Nanobody variants against heat shock protein HspQ

The target is heat shock protein HspQ: MIASKFGIGQQVRHSLLGYLGVVVDIDPVYSLSEPSPDELAVNDELRAAPWYHVVMEDDNGLPVHTYLAEAQLSSELQDEHPEQPSMDELAQTIRKQLQAPRLRN

The starting binder is a nanobody (VHH): EVQLVESGGGLVQPGGSLRLSCAASGFTLSDANMSWVRQAPGKGLEWVATIRKRRGRTDYVDSVKGRFTISRDNAKKSLYLQMNSLRAEDTAVYYCAKAGSELPQIDSRGQGTLVTVSS

Predicted complex (target, then binder):
Amino acid sequence: MIASKFGIGQQVRHSLLGYLGVVVDIDPVYSLSEPSPDELAVNDELRAAPWYHVVMEDDNGLPVHTYLAEAQLSSELQDEHPEQPSMDELAQTIRKQLQAPRLRN
Amino acid sequence: EVQLVESGGGLVQPGGSLRLSCAASGFTLSDANMSWVRQAPGKGLEWVATIRKRRGRTDYVDSVKGRFTISRDNAKKSLYLQMNSLRAEDTAVYYCAKAGSELPQIDSRGQGTLVTVSS
Repeated sequence: MIASKFGIGQQVRHSLLGYLGVVVDIDPVYSLSEPSPDELAVNDELRAAPWYHVVMEDDNGLPVHTYLAEAQLSSELQDEHPEQPSMDELAQTIRKQLQAPRLRN
Repeated sequence: EVQLVESGGGLVQPGGSLRLSCAASGFTLSDANMSWVRQAPGKGLEWVATIRKRRGRTDYVDSVKGRFTISRDNAKKSLYLQMNSLRAEDTAVYYCAKAGSELPQIDSRGQGTLVTVSS
């Protein structure tokens, strides 16, 4: 089990910008070859913490993939976001796929 | 050289109001997503509100919805946070922050302005 603060399908926000997003995958440590951790000025502590693949919306409402450190995210406690309903739908779709009864058997 | 200077903080009683200002220079205010973040004593930074570029869609952390309003005045190159119905839990240093254009990251923030809510 990865020691991560957030789970796949969880809604999150950028901790300083408030952008709503949905976690779609988790790396236990920084795992991208480009941009390298040095190009992002990522220190050793950030490299060793979980990094998250998060779908957010750009300024036009279109989905965009982002890659964010655990420290750059915070939990979103609300389940319903009327101005961003596609984020709610994505989160629920992922959570239902993870909990499919046949996969449990 | 982007510069952001916050002002308008002070001591206020619970239930009171304050308006914070952020004077912005070195960029076109309407072309950037802007946010207010705050740091309570001994705590980490907490996002408070964001206003998006152009159309100015706003979003707020739950604890301030209905009480706080973010706005901007492009002619005065200023960002504002109107804070009503203040509570002790709103005590913090408030910072305005400019988002980056390509990645969801902070480009710049100011020195902050202290808001103290105490009877």

The site centres on target residues R13 to Y19, which include the hydrophobic pair L16 and L17. Nearby lie the target's acidic run E57, D58 and D59 and its strand residues T66 and L68. Numbering is sequential along each chain and follows no antibody scheme. All structures and binding effects described here are predicted by computation, and none has been measured in a laboratory.

1. What does D59P, in the binder's CDR2, do to the starting design? Computed binding goes down sharply. The aspartate forms a salt bridge with target R13, while the mutant has no reliable bound position. Proline removes the charge and restricts the backbone, and either could be responsible. The starting design is kept.

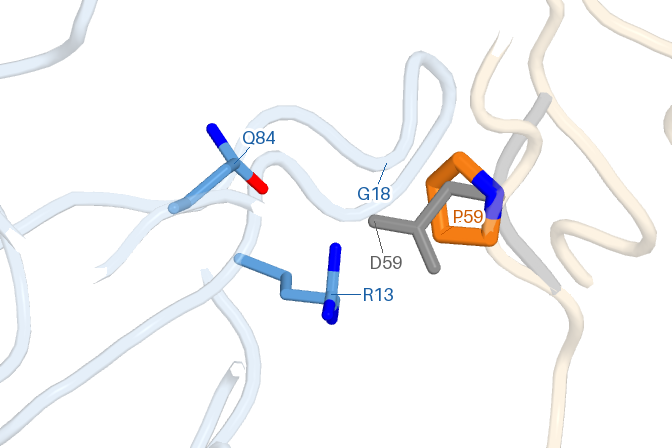
Binder replacement D59P near target R13, G18 and Q84, with the old side chain gray, the new one orange and target residues blue. In every panel, a dashed line is a polar contact in that particular model; a bond that most other predictions lack is treated as absent in the text.

2. How does T50W, also in CDR2, fare? Predicted affinity is far lower. Binder T50 hydrogen-bonds to the backbone of target L17, and with tryptophan the complex cannot be modelled with confidence. The large ring probably lacks room so close to the target's main chain.

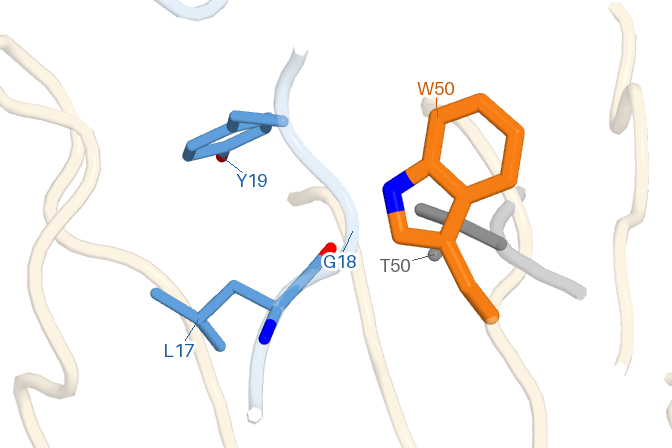
T50W beside target L17, G18 and Y19.

3. What follows from R57K/A99L, in CDR2 and CDR3? The pair is expected to reduce affinity greatly. Binder R57 rests against target Q84 and binder A99 against target L17, but the mutant gives no dependable structure for comparison. Leucine may crowd target L17, although the two replacements cannot be judged separately.

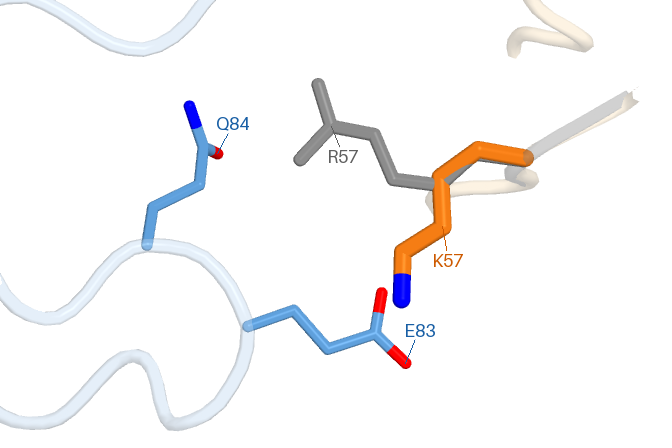
R57K near target E83 and Q84, with the mutant laid onto the earlier design's pose.

4. What happens with P104T in CDR3? Computed binding goes up. Like proline, threonine makes a backbone hydrogen bond to target H14 and touches target Y19 and T66, and it adds packing against target H14 and L68. Elsewhere, binder R52 gains hydrogen bonds to the backbone of target E57 and D58, and binder R54 gains one to target N60. Removing the proline ring may let the loop settle more closely. This mutant becomes the best design so far.

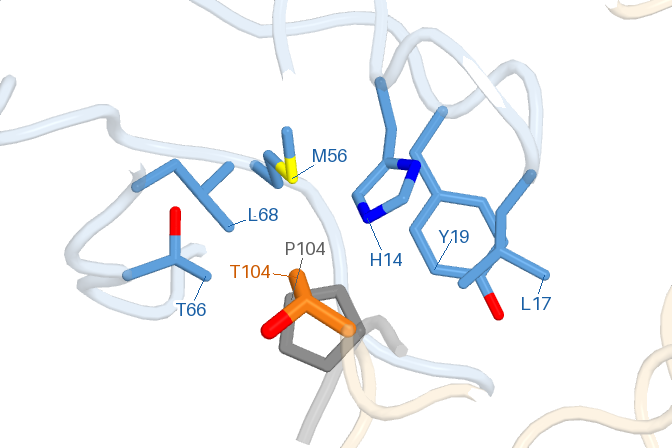
P104T among target H14, Y19, T66 and L68.

5. How does R52S/T104P, in CDR2 and CDR3, compare with that design? Its predicted affinity is much lower. Binder R52 lies against target Y19, bonds to the backbone of target E57 and D58, and pairs with target D59, whereas serine makes no lasting contact. Proline undoes the previous replacement and here loses contact with target Y19. The drop exceeds the earlier gain, which suggests that losing the arginine also matters.

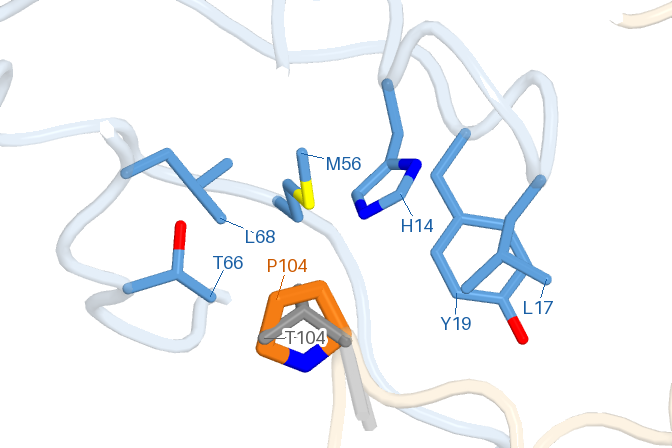
T104P with target H14, Y19, T66 and L68.

6. What is the effect of I106V in CDR3? It is expected to enhance affinity. Valine is one carbon smaller than isoleucine and still covers target L16 and L17. Binder W47 loses its backbone bond to target S15 and its contact with target L16, and binder R54 lets go of target N60, so the contacts do not explain the gain. The best design so far now carries P104T/I106V.

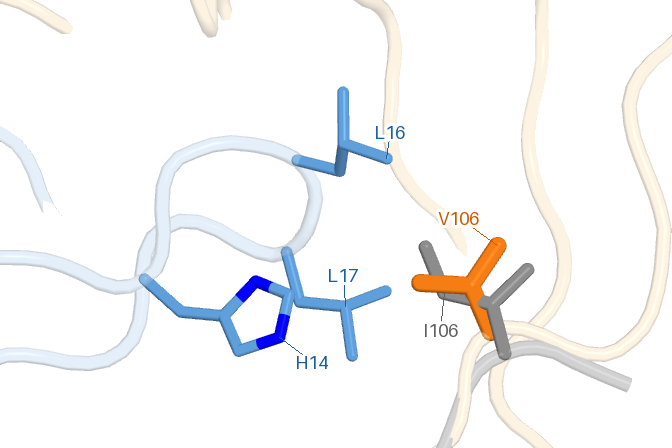
I106V next to target H14, L16 and L17.

7. Where does T50L, in CDR2, leave the design? Computed binding is about the same. Leucine gives up the hydrogen bond to the backbone of target L17 and leans on target Y19, while binder S35 moves its hydrogen bond from the backbone of target L16 to that of L17. The new contacts seem to offset the losses. T50 is retained.

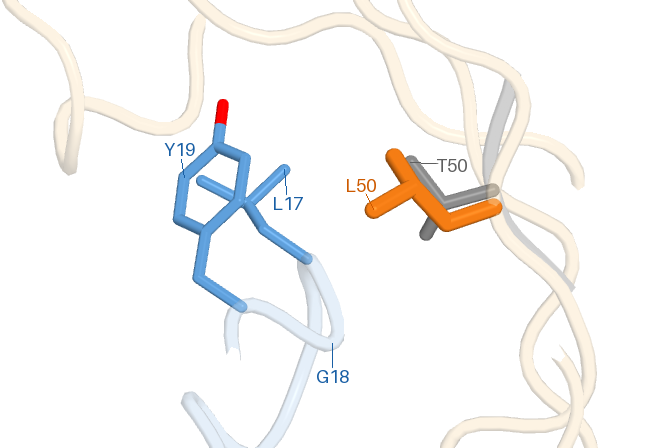
T50L alongside target L17, G18 and Y19.

8. What does the CDR3 pair L103H/T104Q do? Predicted affinity is lower. Both positions keep their backbone hydrogen bonds, but histidine loses leucine's packing against target Y19 and D58, and glutamine loses threonine's against target H14 and Y19. Poorer coverage of the tyrosine ring is a plausible cause, to which either replacement could contribute.

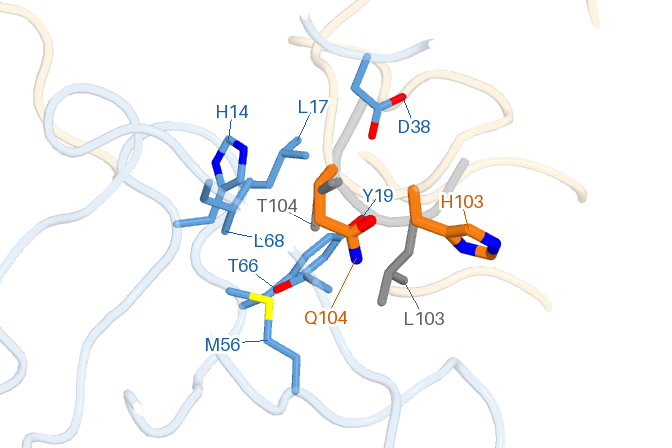
L103H/T104Q near target H14, Y19, T66 and L68.

9. How does T104S, in the same loop, turn out? Computed binding goes down. Serine keeps the backbone bond to target H14 and the contact with target L68, but no longer packs against target H14, Y19 or T66. Binder L103 also loses its backbone bond to target Y19. Serine lacks only threonine's methyl group, so that group appears to fill useful space.

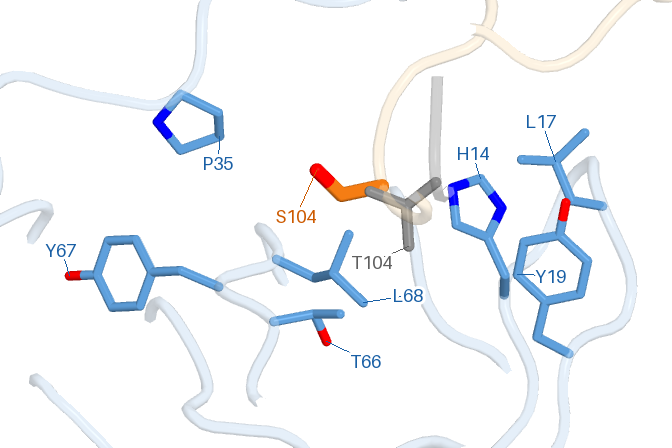
T104S amid target H14, Y19, T66 and L68.

10. What comes of R54K/V106I, in CDR2 and CDR3? This mutant is expected to reduce affinity. Lysine forms a hydrogen bond to target N60 where arginine has no stable partner, and isoleucine touches target H14 as well as L16 and L17. These added contacts do not account for the decline, though it agrees with the earlier preference for valine at binder position 106.

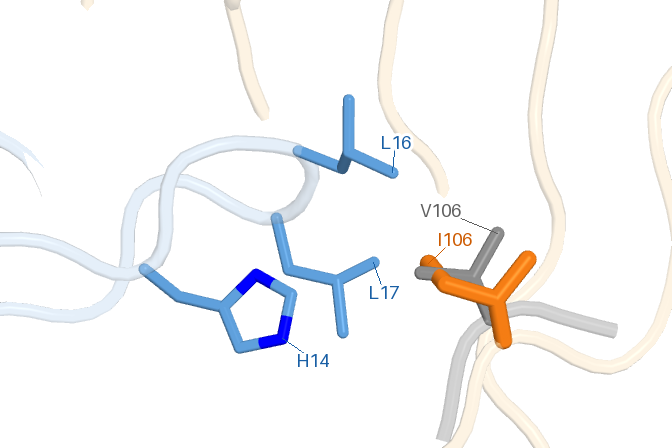
V106I beside target H14, L16 and L17.

11. How does the design respond to T104E in CDR3? Its predicted affinity is lower. Glutamate preserves the backbone bond to target H14 and the contacts with target T66 and L68, but loses the packing against target H14 and Y19. Binder L103 gains a contact with target M56. A long, charged side chain probably fits this partly hydrophobic spot less well than compact threonine.

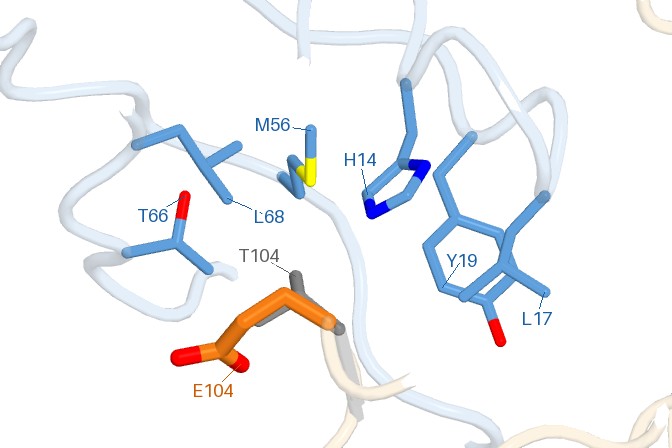
T104E with target H14, Y19, M56, T66 and L68.

12. What happens when CDR2 carries R52V/R54G? Computed binding falls. Valine only grazes target D59, in place of arginine's salt bridge there, its bond to the backbone of target E57 and its contact with target Y19. Binder position 54 has no lasting contact before or after. The lost reach and charge at 52 offer a likely explanation, but glycine could also loosen the loop.

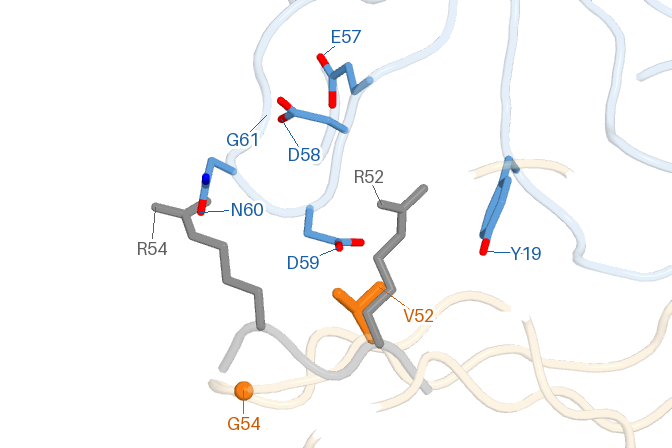
R52V/R54G near target Y19, E57, D58, D59 and N60.

13. What is the result of R54K/Q105G, in CDR2 and CDR3? Affinity is predicted to be lower. Neither residue at binder position 54 holds on to the target, and both residues at 105 merely brush target L17. Binder W47 regains contact with target L16, while binder D62 comes close to the like-charged target E76. That repulsion or a more flexible CDR3 might contribute, but the direct contacts explain little.

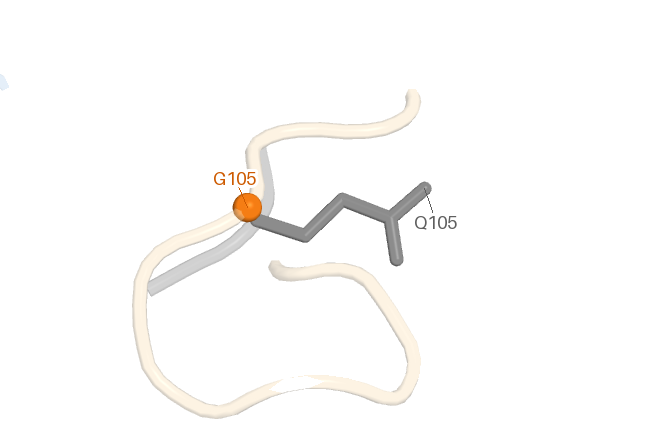
Q105G, with no target residue close enough to be drawn.

14. How does R52K/V106Y, in the same two loops, perform? Computed binding drops steeply. Lysine keeps the positive charge, yet loses arginine's links to target E57 and D59 and scarcely reaches target Y19. Tyrosine contacts target L16 but, unlike valine, not L17. Both the polar and the hydrophobic contacts thin out, so neither replacement can be singled out.

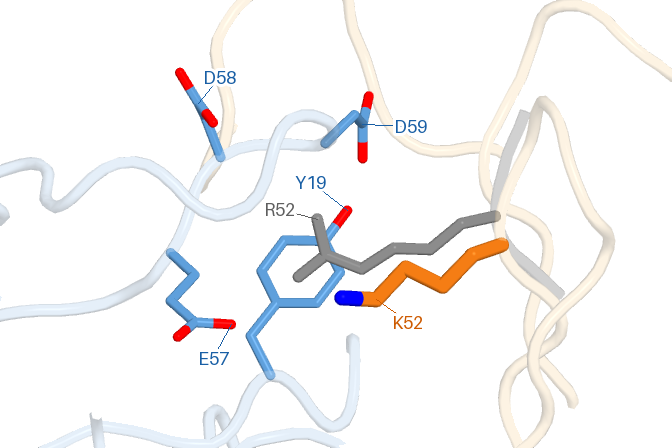
R52K with target Y19, E57, D58 and D59.

15. What does T50A do in CDR2? It is expected to reduce affinity by a wide margin. Alanine loses the hydrogen bond to the backbone of target L17 and hardly meets that residue. Binder R52 also loses its bonds to target E57 and D59, and binder R57 its salt bridge to target E57. Since leucine is tolerated and tryptophan is not, a medium size seems to matter more here than the hydroxyl.

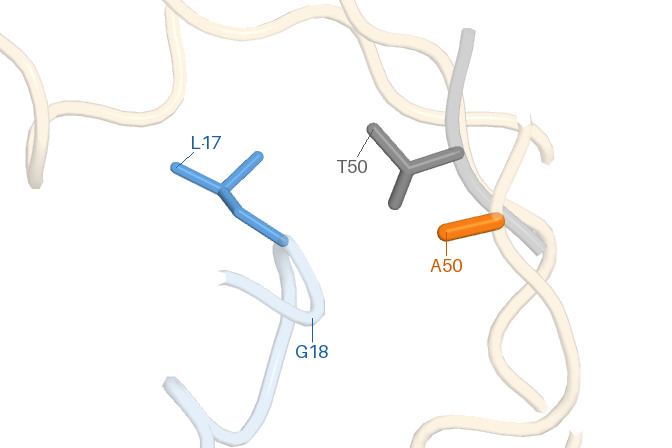
T50A next to target L17 and G18.

16. How does T104Y in CDR3 compare with the best design so far? Predicted affinity is lower. Tyrosine keeps the backbone bond to target H14 and rests on target T66, but gives up packing against target H14, Y19 and L68. Binder L103 and R52 lose their hydrogen bonds to target Y19 and E57, respectively. The ring is probably too large for the space that threonine occupies.

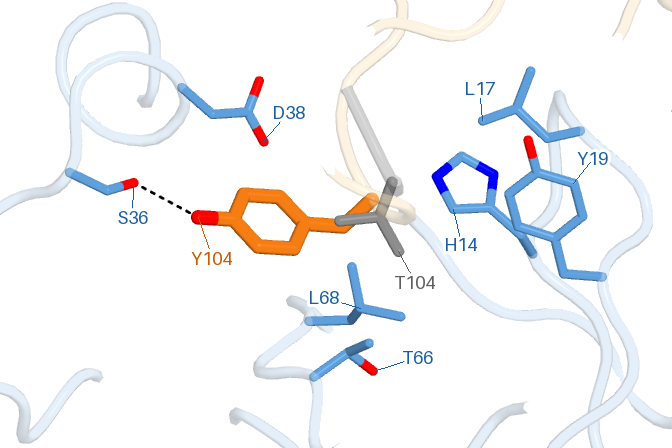
T104Y among target H14, Y19, T66 and L68.

17. What follows from N33D/E102G, in CDR1 and CDR3? Computed binding goes up. Aspartate keeps asparagine's hydrogen bond to target Y19 and also packs against it, while losing the bond to target D59. Glycine lightly touches target T66, replacing a glutamate that has no regular partner. Binder S35, W47 and R52 gain packing against target L17, L16 and D58, respectively, although the salt bridges from binder R52 and R57 and the backbone bond from binder L103 disappear. Closer packing may outweigh these losses, but the credit cannot be divided. Both replacements join the best design so far.

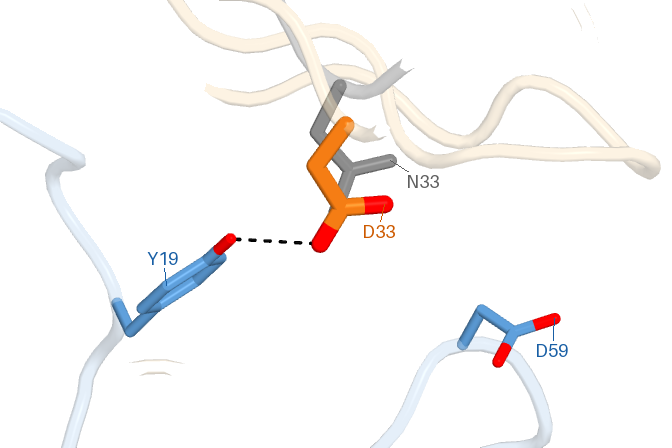
N33D beside target Y19 and D59.

18. What does the CDR3 pair T104Q/V106Y do to this design? Predicted affinity is far lower. The binder shifts on the target: its position 104 leaves target H14, Q72, T66 and L68 for L40, and its position 106 leaves target L16 and L17 for L46. Binder L45 and W47 also lose target L16. Together, the larger side chains may prevent the loop from seating as before.

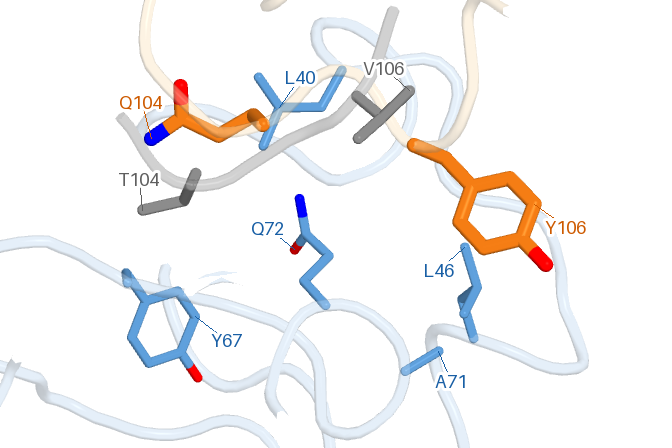
T104Q/V106Y near target L40, L46 and Q72, with the old binder laid onto the new pose.

19. What is the effect of T104I in CDR3? Computed binding goes down. Isoleucine keeps the backbone bonds to target H14 and Q72 and the contact with target L68, but loses target T66. It is branched like threonine, so branching alone seems insufficient, and its extra bulk or missing hydroxyl may be the cause. T104 stays.

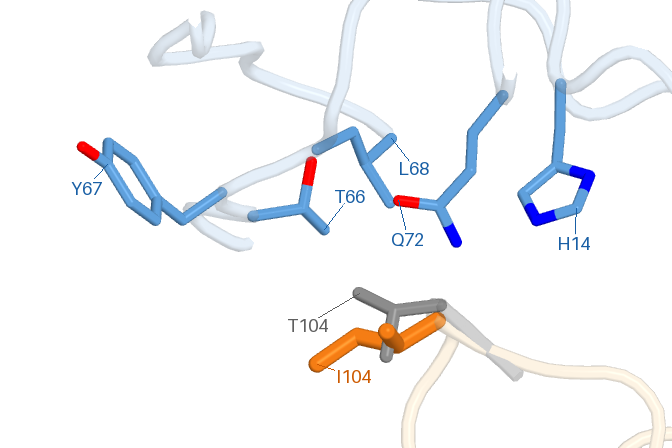
T104I with target H14, T66, L68 and Q72.

The best design overall is mutant 17, which carries N33D/E102G/P104T/I106V. Its interface is modelled with confidence, and its predicted affinity is far higher than that of the starting design.

Its sequence is: EVQLVESGGGLVQPGGSLRLSCAASGFTLSDADMSWVRQAPGKGLEWVATIRKRRGRTDYVDSVKGRFTISRDNAKKSLYLQMNSLRAEDTAVYYCAKAGSGLTQVDSRGQGTLVTVSS

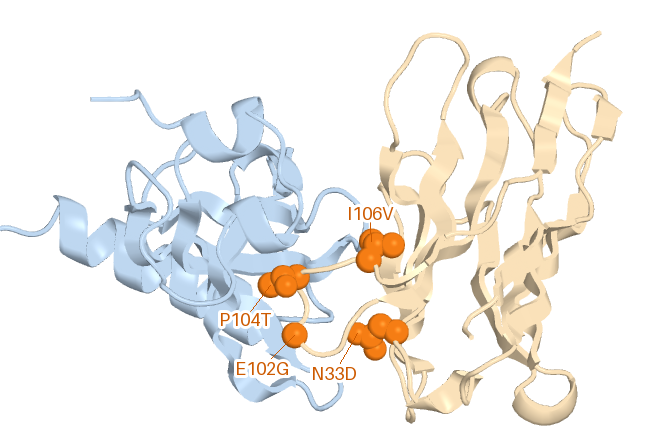
The whole final complex, with the target pale blue, the binder pale orange and the side chains that differ from the start as orange spheres.

Against HspQ, the predictions favor a binder that covers target L16 and L17 with hydrophobic side chains. Binder V37, L45 and W47 in the framework share this job with A99 and V106 in CDR3, and valine is preferred to isoleucine at 106. Binder position 50 calls for a medium-sized residue, either threonine or leucine. At binder position 104, small, branched, hydroxyl-bearing threonine is favored over proline, serine, glutamate, tyrosine and isoleucine.

Around this core, the favored design surrounds target Y19 with binder D33, R52 and L103, presents binder R52 and K53 to the target's acidic run, and pairs binder D59 with target R13. Binder D33 and G102 are supported only as a pair, and the case for arginine at 52 rests on mutants with a second replacement. The predictions argue against proline at binder position 59, very small or very large residues at 50, long or bulky ones at 104, and combinations that remove R52 or place tyrosine at 106.